# Fitting a minibinder to the edge of a Roadblock domain

Let's begin with the surface our binder covers: an exposed β-strand, with helices and loops on either side. It belongs to a Roadblock/LAMTOR2 domain-containing protein from Nitrosopumilus, and it offers backbone hydrogen bonds, hydrophobic patches and a scattering of polar side chains.

Here is the target: MNELNIVDQEKFLNSIMNISGNIRYVMVYDLQGNMIHKRIMDGITDHLTEQENITALNHTIESWNFRNSLSEKIGNAHYTLQVYDNLMRVIFPFGNEMLLIVTLDNAGAPNDIIHRIQKIIG

And here is the 70-residue starting binder: DFDFPLTLDEVRDLARRIKALAKGRPLVAPLLSARGEEYLSFYDPKTGIATIVLKDNYGQNVDIKLPVPN

The binder's fourth strand pairs with the target's backbone from H78 to V83. Its N-terminal loop lies against target L81, V83, M88 and A109 to N111, while its second strand meets target I74.

All the structures and binding outcomes we discuss are computer predictions, not measurements. Each trial makes a substitution in the best design so far, which we call the incumbent.

## Trial 1: D56N

We start with D56N, in the binder's third strand, and it is predicted to bind far worse. The aspartate hydrogen-bonds to target Y79 and rests against it; asparagine keeps only the hydrogen bond. The binder's N-terminal loop also changes: D3 gains contact with target N111, but F2 loses target L81 and M88, and D1 loses its bond to target A109. Since the two side chains are similar in size, the missing charge may be responsible.

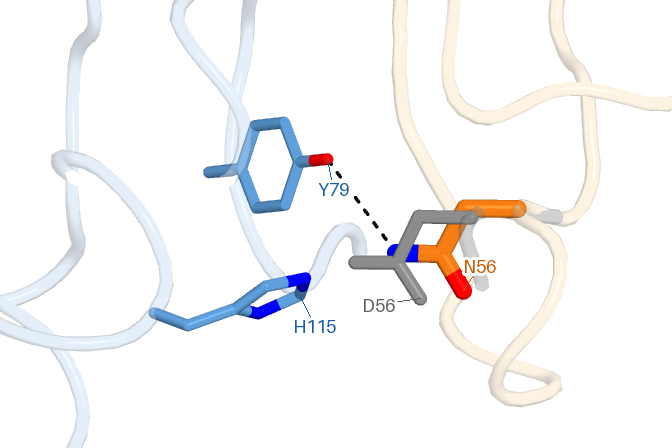
D56N, with the old side chain in gray, the new one in orange, and target Y79 and H115 in blue. The close-ups each come from a single predicted structure, whose polar contacts are dashed; the discussion ignores those that don't recur across predictions.

## Trial 2: D44W

D44W, in the second strand, scores far below the incumbent. Binder D44 has no lasting contact with the target, yet with tryptophan there, the complex cannot be modelled reliably. The large ring might disturb the binder's own structure, but the contacts do not explain the result.

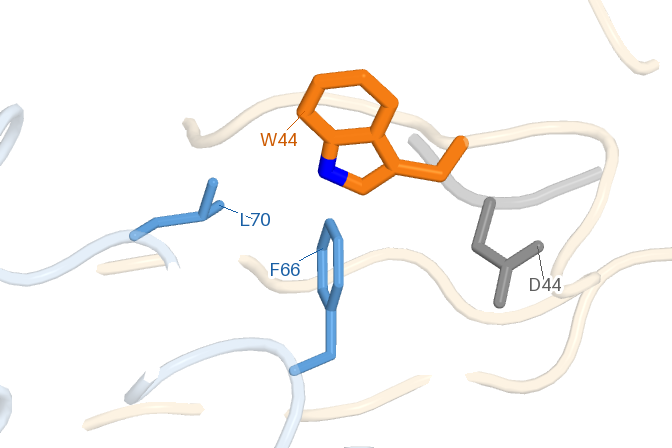
D44W laid onto the earlier design's pose, beside target F66 and L70.

## Trial 3: D1S

With D1S, at the binder's N-terminus, predicted binding is essentially unchanged. Both residues make the same backbone-to-backbone hydrogen bond with target A109. That bond needs no particular side chain, which probably accounts for the tie. We keep D1.

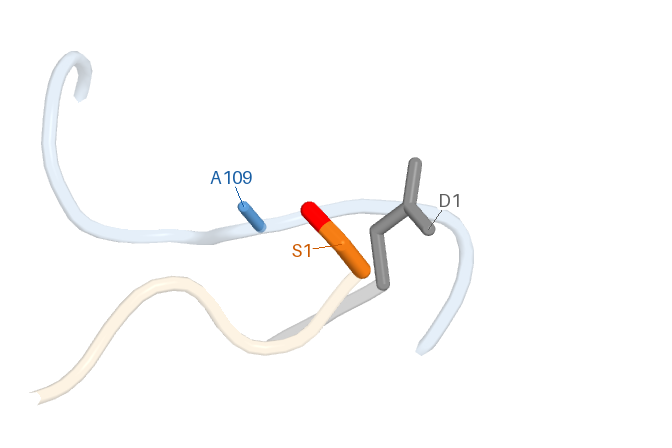
D1S next to target A109.

## Trial 4: D3G

Two residues along the same loop, D3G is predicted to boost binding. The backbone hydrogen bond from this position to target N111 survives, and binder D1 actually loses its bond to target A109, so no added contact explains the gain. Perhaps glycine lets the loop bend more comfortably, or removes a charge that is poorly placed. The D3G design becomes the incumbent.

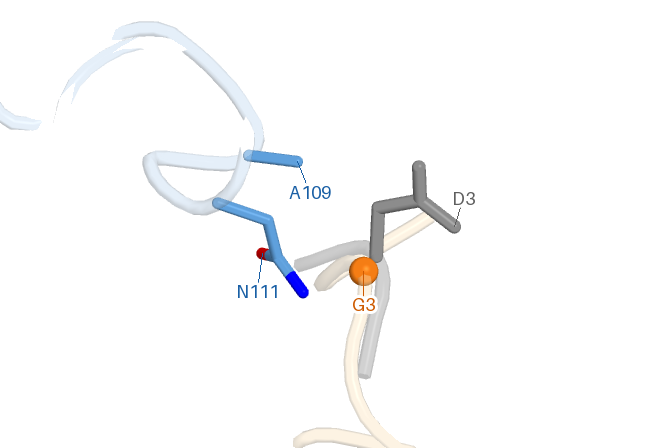
D3G with target A109 and N111.

## Trial 5: D44W

D44W returns, now on the G3 background, and is again expected to hurt badly. As before, the aspartate has no stable partner on the target, and the variant has no dependable binding position. Changing the loop has evidently not made tryptophan acceptable here.

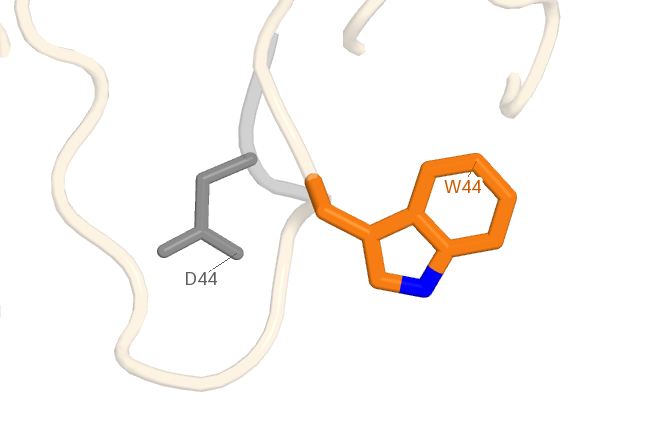
D44W superimposed on the earlier pose, with no target residue close enough to draw.

## Trial 6: Y58R

Y58R, in the loop before the fourth strand, scores about level with the incumbent. Tyrosine lies against target H115; arginine does too, and adds a hydrogen bond to it. Elsewhere, binder L8 settles against target V83. Notice that extra contacts need not mean a better prediction. Y58 stays.

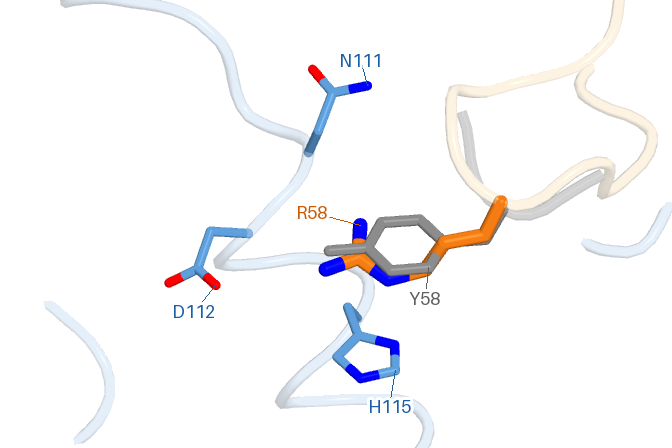
Y58R near target N111, D112 and H115.

## Trial 7: L8Y

In the binder's first helix, L8Y is predicted to diminish binding sharply. Leucine only grazes target V83, whereas tyrosine makes fuller contact with it. Meanwhile binder F2 loses its contact with target L81. A plausible reading is that the larger ring crowds a patch that F2 already occupies.

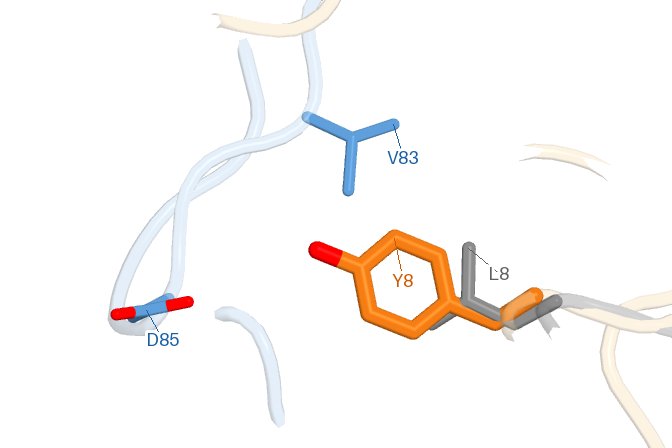
L8Y beside target V83 and D85.

## Trial 8: Y58E

Back at binder position 58, Y58E is predicted to bind worse. Glutamate gives up the contact with target H115 and finds no steady replacement. Binder G3 also loses its bond to target N111, and binder F4 comes away from target P110 and N111. Tyrosine and arginine both offer broad, flat groups to the histidine; glutamate offers less, and may be repelled by nearby target D112.

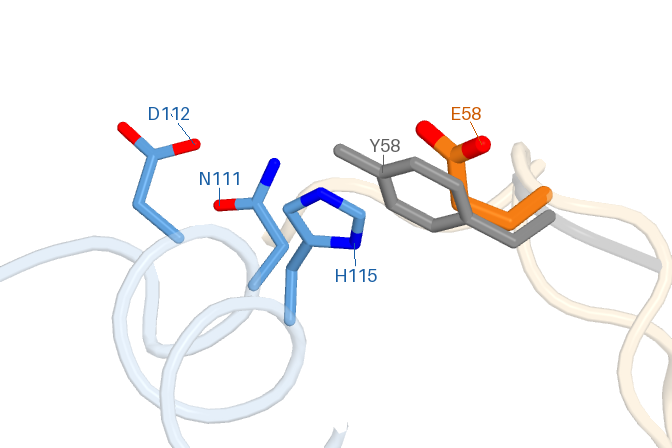
Y58E with target N111, D112 and H115.

## Trial 9: D56Y

D56Y puts an aromatic ring in the third strand, and predicted binding is greatly reduced. Where aspartate makes a hydrogen bond to target Y79, the variant yields no trustworthy complex. We cannot read its contacts, but tyrosine may be too large for the site, and it also lacks the charge.

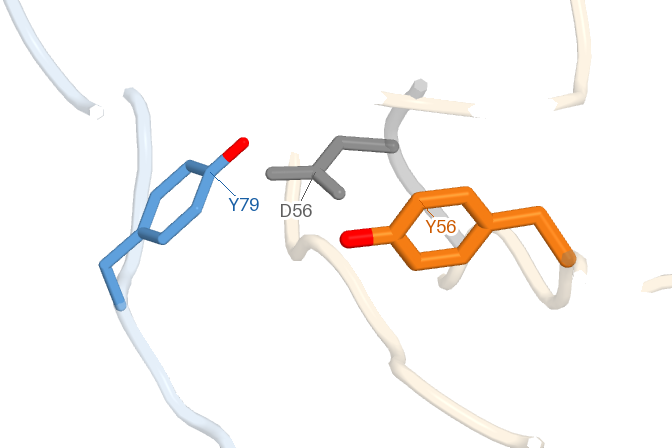
D56Y placed on the earlier pose, next to target Y79.

## Trial 10: G3H

G3H, in the N-terminal loop, scores far below the incumbent. Histidine keeps the backbone bond to target N111 and adds packing against target A109 and N111, while binder D56 gains a hydrogen bond to target H115. Those gains do not explain a loss. Glycine outscores both aspartate and histidine, which suggests that this loop benefits from flexibility or from having no side chain here.

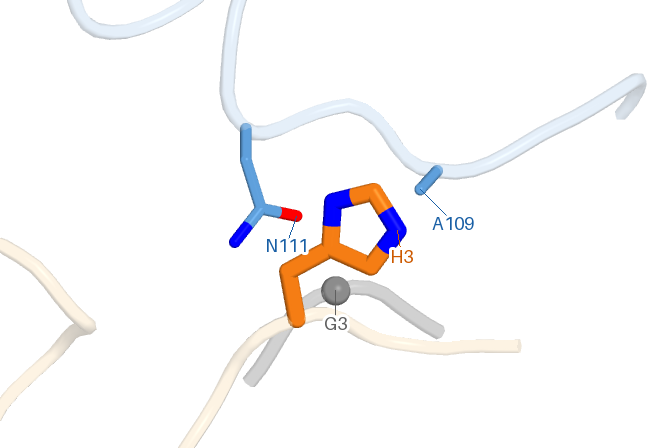
G3H alongside target A109 and N111.

## Trial 11: F2L

Next door, F2L is expected to hurt a great deal. The phenylalanine sits on a hydrophobic patch formed by target L81, V83 and M88, and with leucine the binder's placement becomes uncertain. Leucine is hydrophobic too, so the patch probably calls for the reach and flat face of the ring.

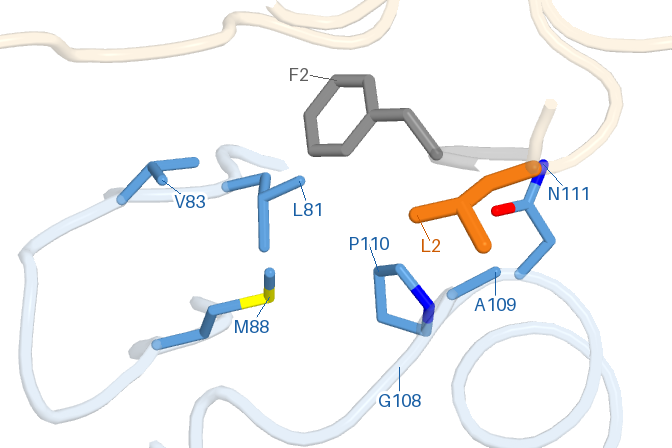
F2L overlaid on the earlier pose, among target residues including L81, V83, M88 and P110.

## Trial 12: D63L

In the middle of the fourth strand, D63L is predicted to bind much worse. Binder D63 forms a salt bridge with target R67, while its backbone pairs with target Y79 and L81. No convincing complex emerges for leucine. It cannot answer the arginine's positive charge, and we might infer that the salt bridge helps hold the paired strands in place.

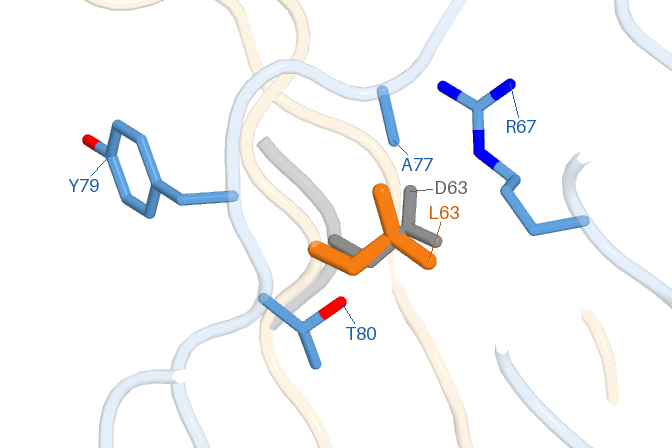
D63L on the earlier pose, with target R67, A77, Y79 and T80.

## Trial 13: D56M

With D56M, predicted binding is severely reduced. Methionine is flexible and largely nonpolar, a poor stand-in for the carboxylate that bonds to target Y79, and the binder is no longer reliably positioned. Trouble at this site therefore seems to go beyond the rigidity of a ring.

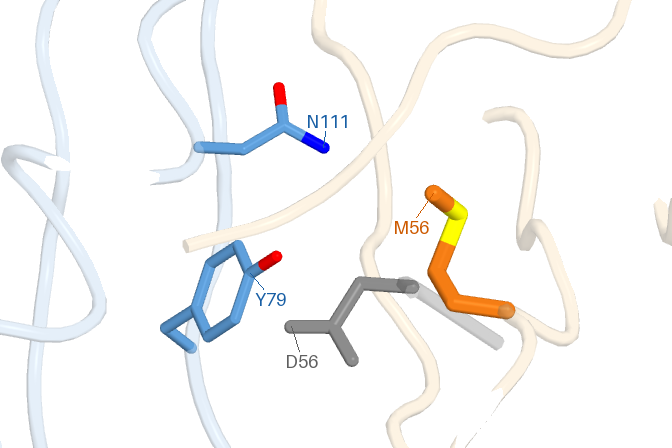
D56M mapped onto the earlier pose, near target Y79 and N111.

## Trial 14: N61F

N61F, early in the fourth strand, is predicted to diminish binding greatly. The asparagine side chain hydrogen-bonds to the backbone of target N76, and the residue also lies against target H78 and bonds to it through its own backbone. Phenylalanine leaves the bound arrangement unresolved. Its ring cannot replace the amide's hydrogen bond, and its bulk may also crowd this target loop.

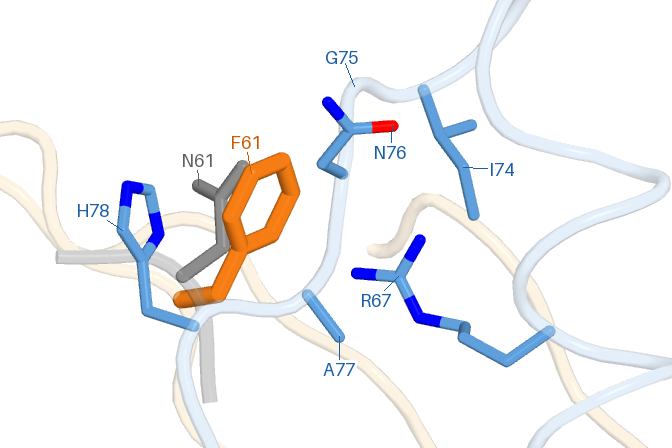
N61F laid onto the earlier pose, with target residues including R67, I74, N76 and H78.

## Trial 15: D56F

D56F scores far below the incumbent. Phenylalanine has no polar group to match aspartate's bond to target Y79, and the variant gives no credible docking. Amide, aromatic and flexible nonpolar replacements all fare badly here, pointing to a preference for a short, negatively charged side chain.

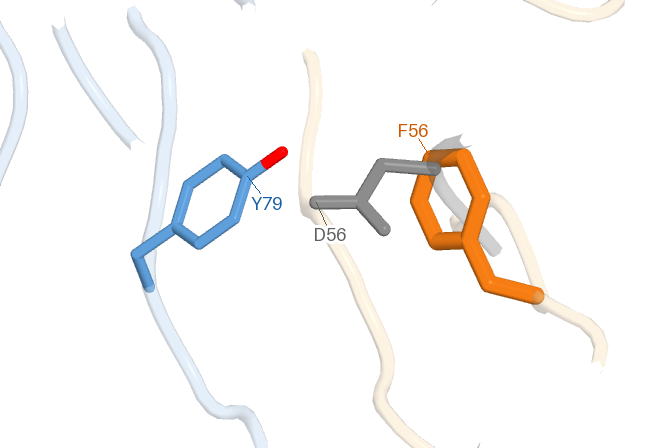
D56F superimposed on the earlier pose, beside target Y79.

## Trial 16: F42L

Over in the second strand, F42L is expected to hurt severely. In the incumbent, binder F42 presses against target F66, L70 and I74, a hydrophobic helical surface. With leucine we get no reliable complex to inspect. As at binder position 2, the smaller side chain may fail to span the patch.

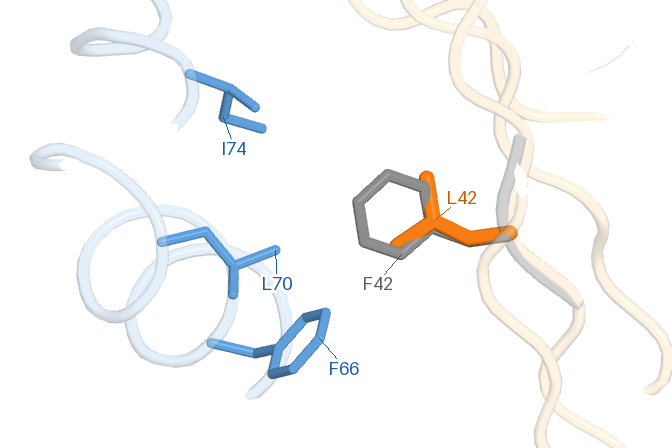
F42L placed on the earlier pose, facing target F66, L70 and I74.

## Trial 17: K65E

K65E reverses a charge on the fourth strand, and predicted binding is improved. Glutamate retains lysine's hydrogen bond to target S63, its packing against target T80 and Q82, and its backbone pairing with target L81 and V83. It also adds a hydrogen bond to target Q82, whose amide can donate to a carboxylate.

Farther away, target N111 changes partners, losing its bond to binder G3 and gaining bonds to binder D56 and the backbone of N57. The benefit could come from the local bond, this rearrangement, or both. D3G+K65E becomes the incumbent.

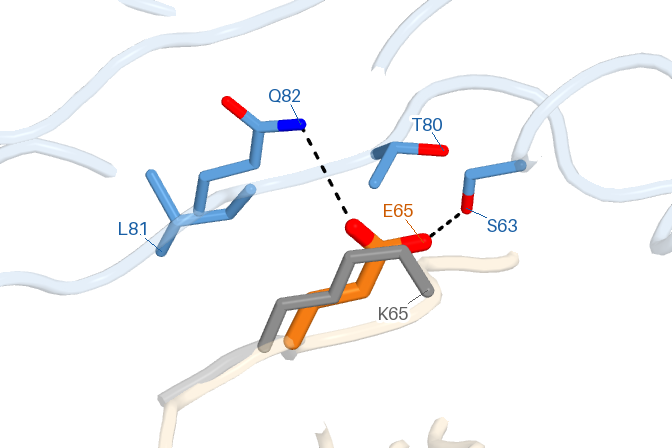
K65E with target S63, T80, L81 and Q82.

## Trial 18: D1S

On this new background, D1S leaves predicted binding about the same. Aspartate and serine alike only brush target G108, A109 and P110, so there appears to be little for either side chain to do. The incumbent stands.

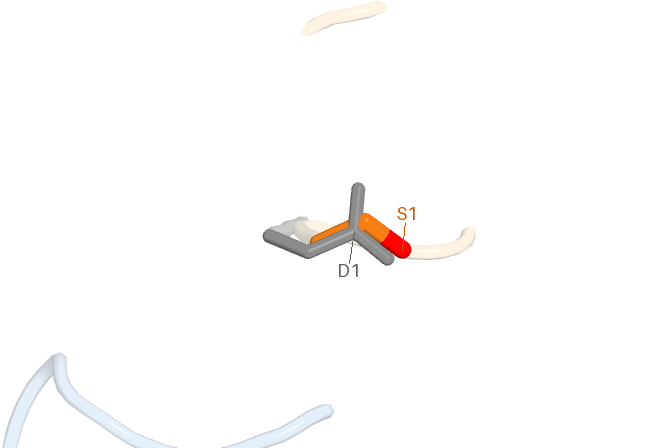
D1S, with no target residue near enough to be shown.

## The resulting design: D3G+K65E

Our best design overall carries D3G+K65E. It is predicted to bind far better than the starting design, and its interface is modelled with confidence.

Its sequence is: DFGFPLTLDEVRDLARRIKALAKGRPLVAPLLSARGEEYLSFYDPKTGIATIVLKDNYGQNVDIELPVPN

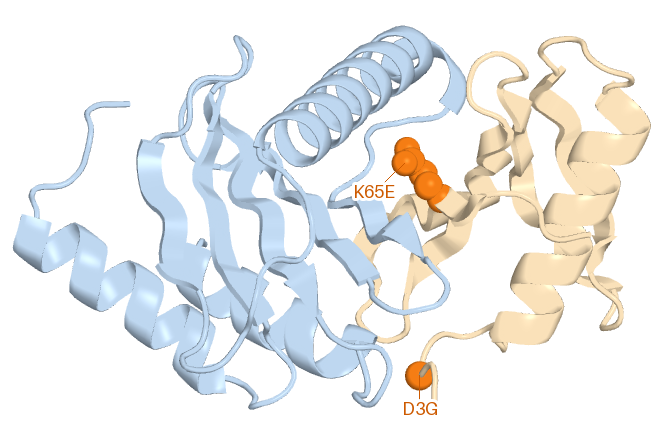
The whole final complex, with the target in pale blue, the binder in pale orange, and the D3G+K65E substitutions as orange spheres.

## What this target wants from a binder

The predictions favor a binder strand paired along target H78 to V83, carrying polar side chains matched to their neighbors. On the binder, that means N61 for the backbone of target N76, D63 for target R67, and glutamate over lysine at position 65 for target S63 and Q82. Beside that strand, they favor aspartate at binder position 56, bonding to target Y79 and N111.

They also favor an aromatic ring on each hydrophobic patch: binder F2 against target L81, V83 and M88, and binder F42 against target F66 and L70. Glycine does best of the residues tried at binder position 3. Position 58 accepts tyrosine or arginine against target H115, and position 1 takes aspartate or serine about equally well.

What should we avoid? The predictions argue against shrinking either of those phenylalanines to leucine, making the polar anchors hydrophobic, or even swapping binder D56 for its amide. They also disfavor histidine at binder position 3, tyrosine at 8, tryptophan at 44 and glutamate at 58. On this surface, a well-matched side chain appears to count for more than a bigger one that simply touches more of the target.